Student: The target is the BT-3987-like N-terminal domain-containing protein from Chitinophagaceae.

Target sequence: MKHIIKNTLPLLALTLVFTSCLKDHLAMDPAQSNNVIEFANTGANVSPATAIYPRFASDMGSLGTGDSATFNVNLSYSGAEMAPNDITVTLALDTAALRAYNDDLGTDYVAPPESVYKLATTAVIKKGTQVLQLKVAIINNDNFDFNVNYALPLKIAAVSSGVISGNYGLAIYSFAVRNVFDGVYEMTGTLTDNASSAITGNYPVETQLITYSGNSIALWDPVYAKAYGHIIRSGTGNSYYGYFSPVFAFDASGNVTVSNYFGDLAGPSKRSAALNPTGINKITYGADGHVEYFEVSYFMTQSGTTRTSFNEKFTYKRPR

Starting minibinder: MPRPFTLDDLEPFIKERLLEYYTDEDGKVYAYFRNRDGELMLAVVDFDEDGDVDLFTFTRVAED

Structure prediction before any mutation:
């Protein structure tokens, strides 16, 4: 019996050699590929296929003042093999690559100030593993600017062993933060247009109030315009005052104020938003401390003359 | 008295994405553009009695 088993071992060795010969005939055998060290996709690459660099986008959700949230940066020893030893990876920001990305795609990303993020500059892919998740913290502090499109242009600057990927050794990590007021709201109220009886309110309607600053939100129509604007009715149609969309700001005492997204004296008709001081102009929080609704009265003016009076309630429904 | 329409009367997001426009015999402007989702849109521009831009009415245009 042992001699029969020994005589069958040459057949197993021949099978292994045959398998090796098949792999040699397949010039692109994955088991023979060299591993590389690279940024691994933690989500969809949102860059077009022709883009100079990949971009991974994070929606951080709502983030209160002084709070932080995290997203992942994955490092990978990519290929058929596990890391044969601990591999120390050194990261750096490459702001020139971010500018090149913007030029390639017509985007306007800016690297965040060091004070608004935390990222380890070295990391170790452990022997016998392939993927390491690094957490990047984003901090909503006084240096965070909600009107800037932030992205971290990360580069693998050095590795203790192995080869850095040519294609994924650099990646753009964009992220977006919402304030705690951001969301989908039901808008109800009354509208009076001093110039036209054909213009009336479109109430009730669901709309979006989109983060404008740390304590303000701008009115966005997600359905018809897909733009900043206050939906109205003009006869039987849905319309918008040109160059006008309210921005609602909230102070620490819960007072509401208003401005025009398009600026003061905006557009050809010189439109502004002005608070109606006779309104309630207050935000109400629920028991959990989240916004429940706010009530605001305001005007659209044209060259300082009141055109339209709004008396509105915005009831929070859900995150957008 | 009324000011003539110019492209600067259009909001930047329309003007940046404008395909074509025309003015009808009543002075209304019809501006075709693509929104951020690539959908074909019509903006009808109404003017006040001074000839200044007043209202935009947006409609999605079927492409079939």
């Amino acid at each position: 019996m042992k001699h029969i088993i020994k005589n069958t071992l040459p057949l197993l060795a021949l099978t292994l050699v045959f398998t090796s010969c098949l792999k040699d005939h397949l010039a692109m055998d994955p088991a023979q590929s060299n591993n590389v060290i690279e940024f691994a996709n933690t989500g969809a690459n949102v860059s077009p296929a022709t883009a100079i660099y990949p971009r991974f986008a994070s929606d951080m959700g709502s983030l209160g003042t002084g709070d932080s949230a995290t997203f992942n940066v994955n490092l990978s020893y990519s290929g058929a093999e596990m890391a044969p030893n601990d591999i120390t990876v050194t990261l750096a920001l490459d702001t020139a690559a971010l500018r090149a990305y913007n030029d390639d795609l017509g985007t306007d990303y800016v690297a965040p100030p060091e004070s608004v993020y935390k990222l380890a500059t070295t990391a170790v892919i452990k022997k016998g593993t392939q993927v390491l998740q690094l957490k990047v913290a984003i901090i909503n502090n006084d240096n965070f600017d909600f009107n800037v499109n932030y992205a971290l242009p990360l580069k693998i600057a050095a590795v203790s062993s192995g080869v850095i990927s040519g294609n994924y050794g650099l990646a753009i990590y964009s992220f977006a933060v919402r304030n705690v007021f951001d969301g989908v709201y039901e808008m109800t109220g009354t509208l009076t247009d001093n110039a036209s009886s054909a213009i009336t309110g479109n109430y009730p309607v669901e709309t979006q109030l989109i983060t404008y600053s740390g304590n303000s939100i701008a009115l966005w129509d997600p359905v018809y315009a897909k733009a900043y604007g206050h939906i109205i009715r003009s006869g039987t149609g849905n319309s918008y005052y040109g160059y006008f969309s309210p921005v609602f700001a909230f102070d620490a005492s819960g007072n509401v104020t208003v401005s025009n997204y398009f600026g003061d004296l905006a557009g050809p008709s010189k439109r502004s938003a002005a608070l109606n001081p006779t309104g309630i102009n207050k935000i109400t929080y629920g028991a959990d401390g989240h916004v429940e609704y706010f009530e605001v009265s305001y005007f659209m003016t044209q060259s300082g003359t009141t055109r339209t009076s709004f008396n509105e309630k915005f009831t929070y429904k859900r995150p957008r | 008295m009324p000011r003539p329409f110019t492209l600067d009367d259009l909001e930047p997001f329309i003007k940046e994405r404008l395909l074509e426009y025309y003015t009808d015999e009543d002075g209304k402007v019809y501006a075709y553009f693509r929104n951020r989702d690539g959908e074909l849109m019509l903006a009808v521009v109404d003017f006040d009695e001074d000839g200044d831009v007043d209202l935009f009415t947006f409609t999605r245009v079927a492409e079939d």

Tutor: All structures and binding effects here come from computation, not measurement.

Student: The first round is D52->E, in a binder loop where D52 rests against target P268. Is it worth it?

Tutor: Not for binding; no change is expected. The longer glutamate only grazes target P268 and S269, suggesting that the original contact contributes little. D52 stays.

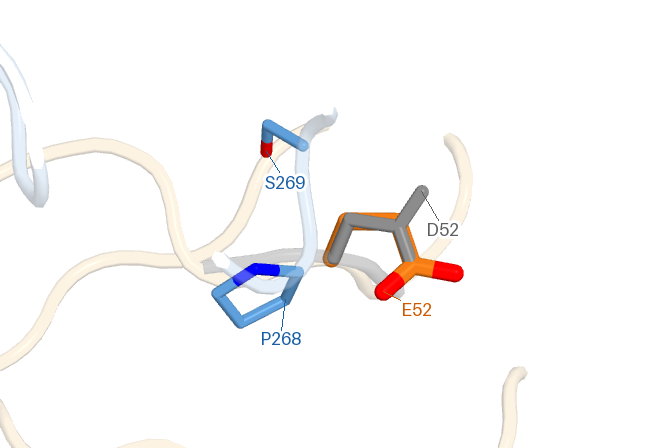
Binder D52->E, with the old side chain gray, the new one orange, and target P268 and S269 blue. Each close-up shows one of several predicted models, with close polar atoms joined by dashes; the text counts only contacts that most of the models share.

Student: Binder D54, in strand 4, forms backbone hydrogen bonds with target G242 and R271, and salt bridges with R271 and R307. Does binding drop with D54->E?

Tutor: Yes, it is predicted to drop. The R271 salt bridge and G242 pairing disappear, although binder E11 gains contacts with target Y240 and G242. The charge is unchanged, so the extra length probably spoils the fit.

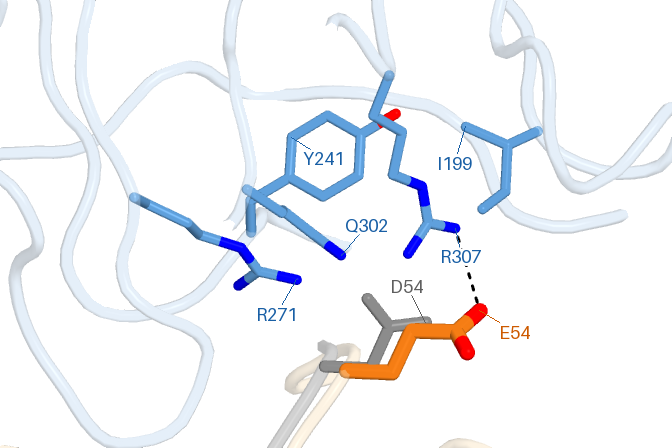
Binder D54->E with target Y241, R271 and R307.

Student: Binder N35, in strand 2, just brushes target K226. Does N35->M strengthen binding?

Tutor: No, predicted binding gets weaker. Methionine lies against K226, but that may not make up for losing asparagine's polar amide.

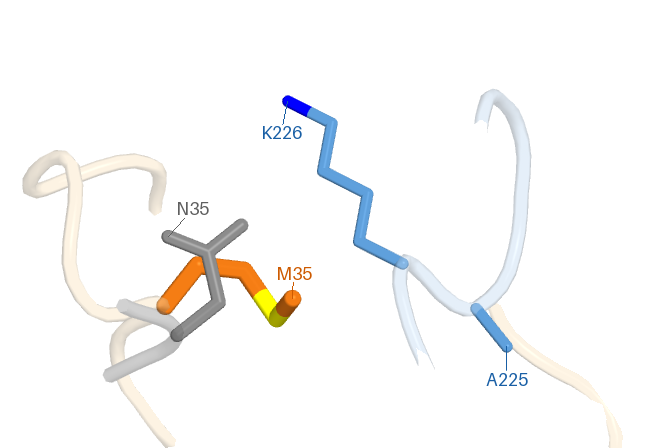
Binder N35->M with target A225 and K226.

Student: Are R3->E, E39->R and L55->Q worth making together? The binder's loop residue R3 grazes target P268, E39 in strand 3 forms a salt bridge with target K226, and L55 in strand 4 sits against target I199 and Y241.

Tutor: Probably not; binding is predicted to fall sharply, and no reliable bound arrangement emerges. Arginine may repel K226, and glutamine may suit the hydrophobic patch poorly, but their effects cannot be separated.

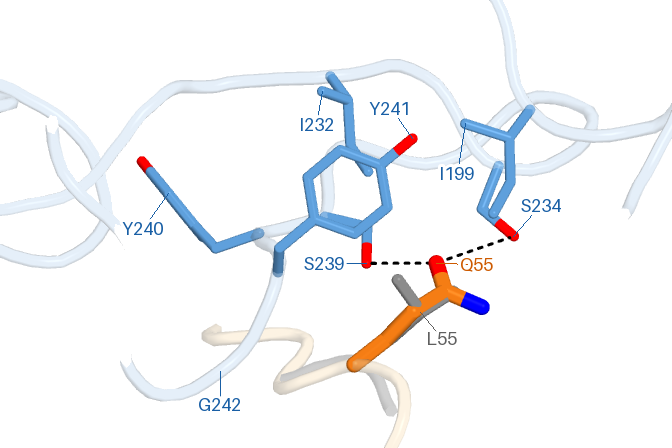
Binder L55->Q with target I199, Y240 and Y241.

Student: Judge R3->G alone, removing the side chain that skims target P268. Does binding drop?

Tutor: No, it holds steady in the prediction. Glycine has no lasting target contact, so R3 seems dispensable. Elsewhere, binder R36 gains a hydrogen bond to target K226's backbone, and binder T57 meets target G237. The mutation is not kept.

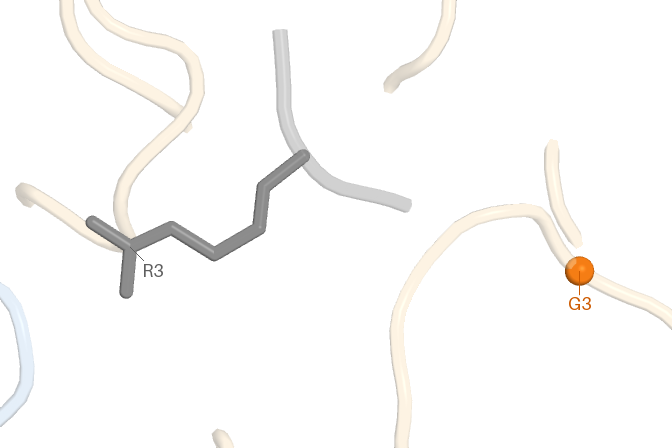
Binder R3->G, with the old binder laid onto the new pose and no target residue close enough to draw.

Student: Binder F13, in helix 1, leans on target A227. Does F13->M strengthen binding?

Tutor: No, computed binding weakens, and the binder's placement becomes uncertain. A flexible chain may replace the flat ring poorly.

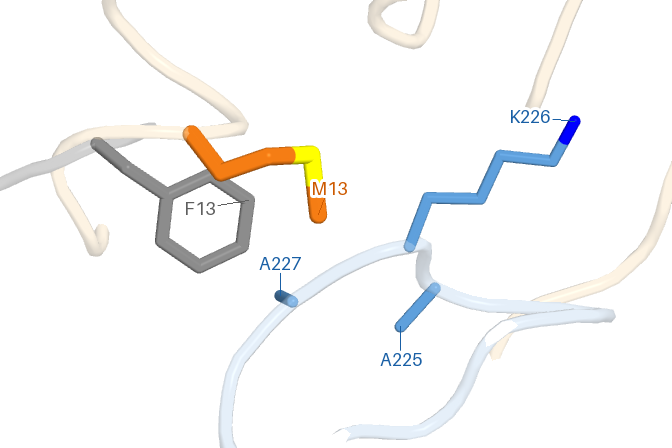
Binder F13->M with target A225, K226 and A227.

Student: The binder's loop residue E11 touches target Y243 and F262 and hydrogen-bonds to Y243's backbone. Is E11->L worthwhile?

Tutor: Not for binding; it is expected to stay about level. Leucine retains only the packing against Y243, so the hydrogen bond appears nonessential. E11 stays.

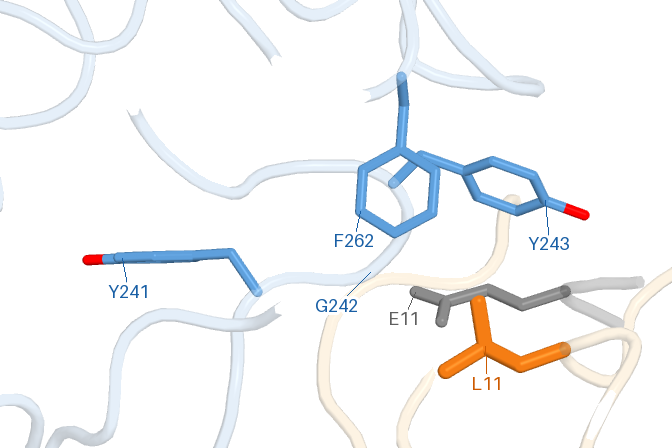
Binder E11->L with target Y243 and F262.

Student: Back to binder N35 and its faint contact with target K226. Does binding drop with N35->S?

Tutor: Yes, a drop is predicted. Serine makes no persistent target contact. With methionine also worse, asparagine may help shape the binder locally, though the contacts do not establish that.

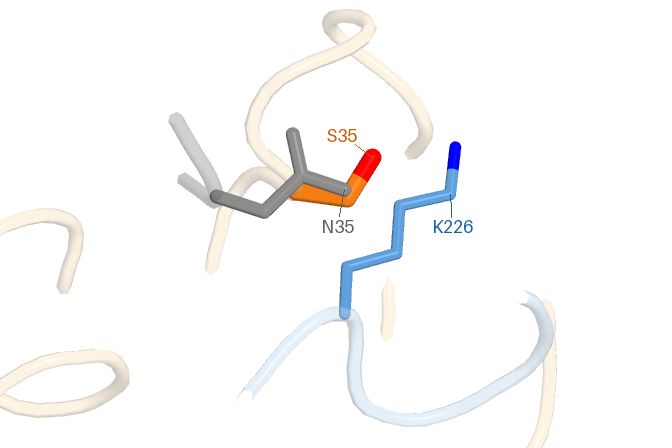
Binder N35->S with target K226.

Student: Binder R60, in strand 4, lightly touches target V223. Does R60->P strengthen binding?

Tutor: No, modelled binding stays about the same. Proline settles against target Y224, perhaps trading one minor contact for another. R60 remains.

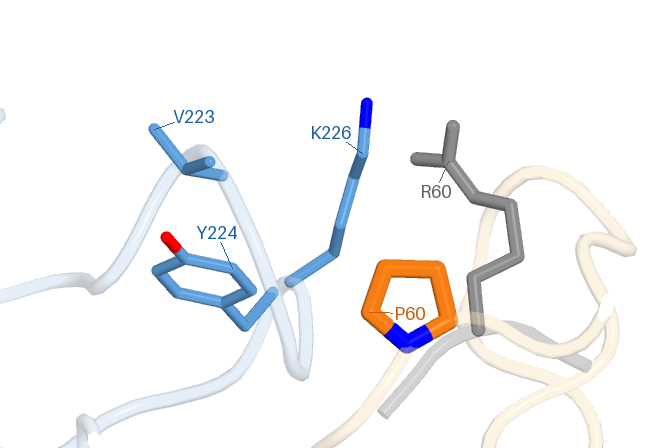
Binder R60->P with target V223, Y224 and K226.

Student: Is combining D9->E, E11->D and D54->M worth it? In the binder's loop, D9 grazes target Y243 and P268, and E11 contacts target Y243 and F262. Binder D54 holds target G242, R271 and R307.

Tutor: Probably not; a large loss is predicted, with no dependable placement. Methionine cannot form D54's salt bridges, a plausible cause, though the other mutations may contribute.

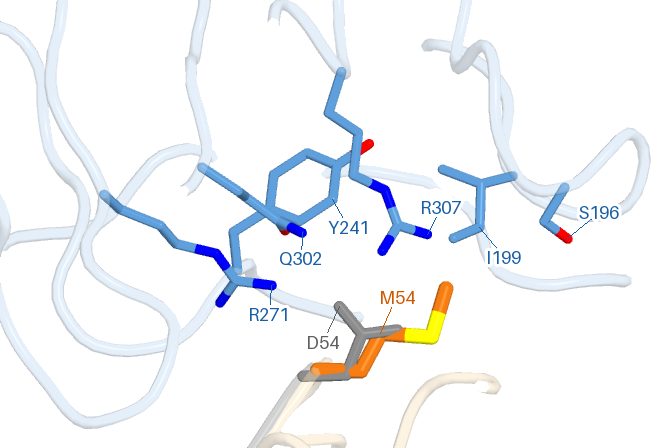
Binder D54->M with target Y241, R271 and R307.

Student: Judge L10->F, E11->A and T57->L together. Binder L10, through its backbone, and its loop neighbour E11 hydrogen-bond to target Y243, while T57 in strand 4 bonds to target S239. Does binding drop?

Tutor: Yes, predicted binding drops steeply, leaving no trustworthy contacts to read. Lost side-chain hydrogen bonds or added bulk in the loop could be responsible.

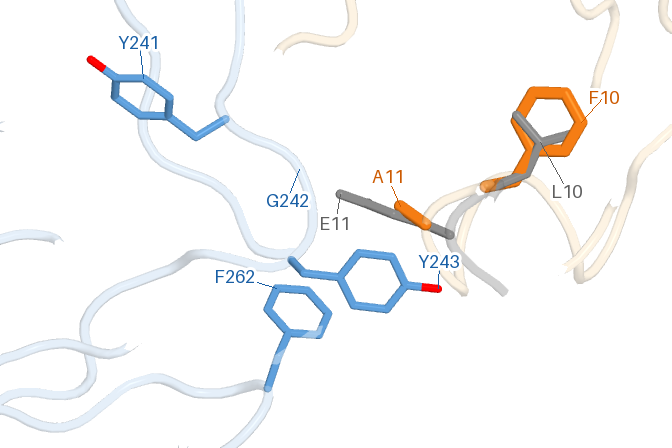
Binder E11->A and L10->F with target G242, Y243 and F262.

Student: Do L10->A, D48->L and L55->M together strengthen binding? Binder L10 bonds to target Y243, loop residue D48 brushes target S269, and L55 lies against target I199 and Y241.

Tutor: No, binding is expected to weaken. The complex is too uncertain to show why, or which mutation matters.

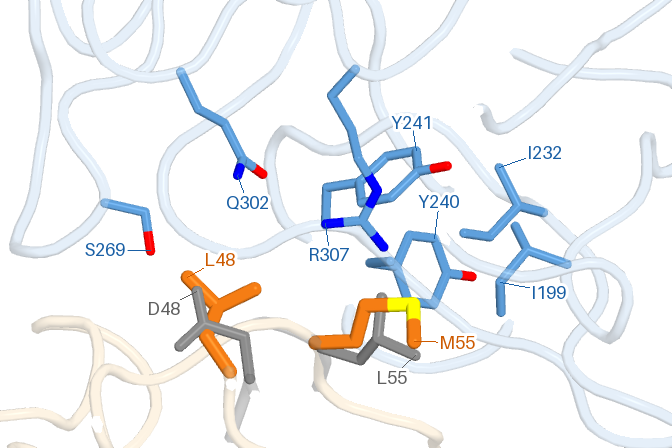
Binder L55->M and D48->L with target I199, Y241 and S269.

Student: The binder's loop residue R36 has no stable contact with the target. Is R36->I worth it?

Tutor: Probably, yes. A gain in binding is predicted, making this the best design so far. Isoleucine grazes target K226, and binder F58 gains contact with target Y224. Removing a positive charge near that lysine may help.

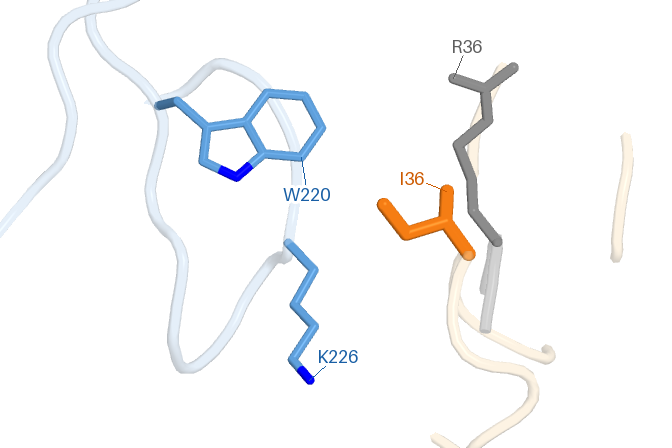
Binder R36->I with target W220 and K226.

Student: Starting from that design, where I36 skims target K226, does binding drop with I36->Y?

Tutor: Yes, it drops in the prediction, so I36 stays. Tyrosine presses against target W220 and K226, but binder F58 loses target Y224. Both side chains are uncharged, so size or shape probably matters too.

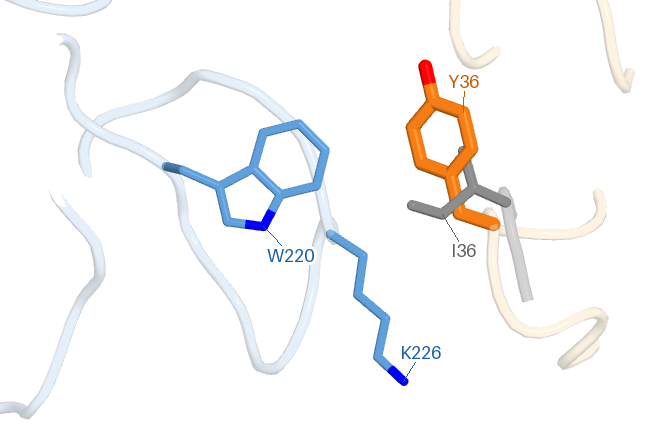
Binder I36->Y with target W220 and K226.

Student: Does L55->I strengthen binding, where the binder's leucine meets target I199 and Y241?

Tutor: Yes, predicted binding strengthens, and I55 joins I36 in the best design so far. It keeps both contacts and adds target Y240, although binder E11 loses target F262 and binder F58 loses target Y224. Isoleucine branches close to the backbone and favors strands, which may steady this one.

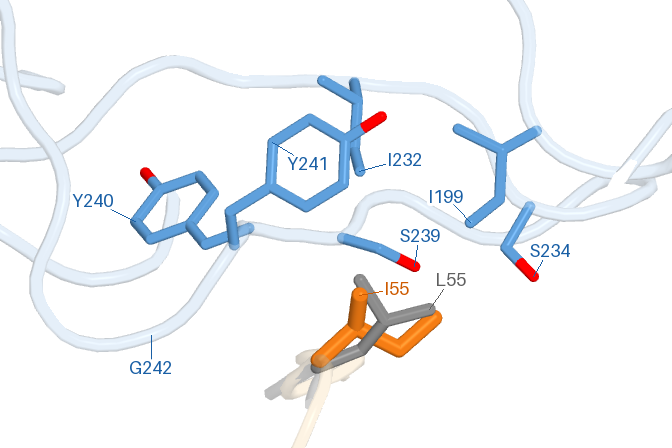
Binder L55->I with target I199, Y240 and Y241.

Student: Are F13->H, K15->R and V53->P worth adding? In binder helix 1, F13 now touches target A225 and A227, while K15 has no regular target partner. The backbone of loop residue V53 bonds to target S269.

Tutor: Probably, yes. Binding is predicted to improve, and all three are kept. H13 retains A227, R15 hydrogen-bonds to target Y243, and P53 keeps the S269 bond while resting on target P268. Binder D52 gains target S269, and binder M41 loses target Y224. The new bond or a stiffer loop could help, but no mutation is tested alone.

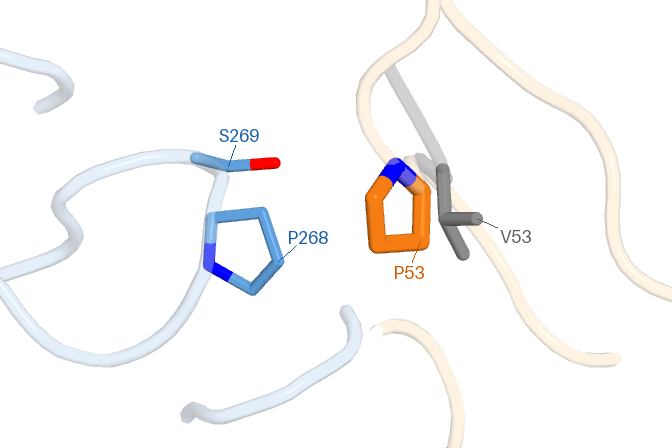
Binder V53->P with target P268 and S269.

Student: Which design is best overall?

Tutor: The one carrying F13->H, K15->R, R36->I, V53->P and L55->I. Its interface is confidently modelled, and its predicted binding is far better than the starting design's.

Final sequence: MPRPFTLDDLEPHIRERLLEYYTDEDGKVYAYFRNIDGELMLAVVDFDEDGDPDIFTFTRVAED

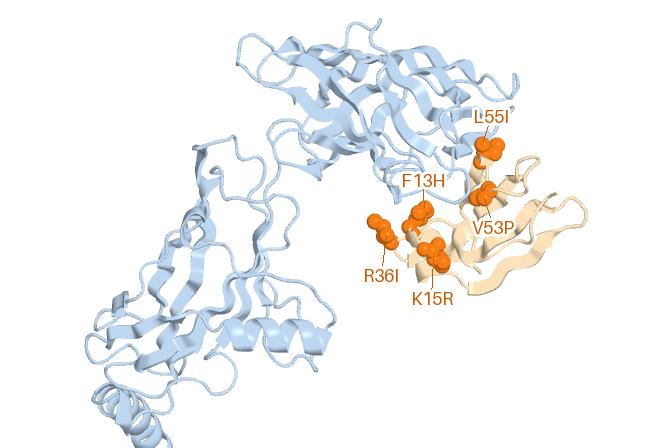
The whole final complex, with the target pale blue, the binder pale orange and the side chains that differ from the start as orange spheres.

Student: So what does this target want from a binder?

Tutor: The predictions favor a strand whose backbone pairs with target G242 and Y240 through binder positions 54 and 56. Along it, they favor a short acid at 54 for target R271 and R307, and isoleucine at 55 against target Y240 and Y241. The best design also retains T57 bonding to target S239, and aromatic F56 and F58 for packing.

Around the strand, the binder's loop at 8 to 11 and R15 hydrogen-bond to target Y243, a ring at 13 meets target A227, and P53 meets target P268. Near target K226, the predictions favor keeping binder N35 and the acidic D37 and E39, with isoleucine at 36, which ends up against target W220.

They argue against lengthening binder D54, methionine at 13, methionine or serine at 35, and tyrosine at 36. Combinations that remove the salt bridges of binder E39 or D54 are also predicted to fare much worse.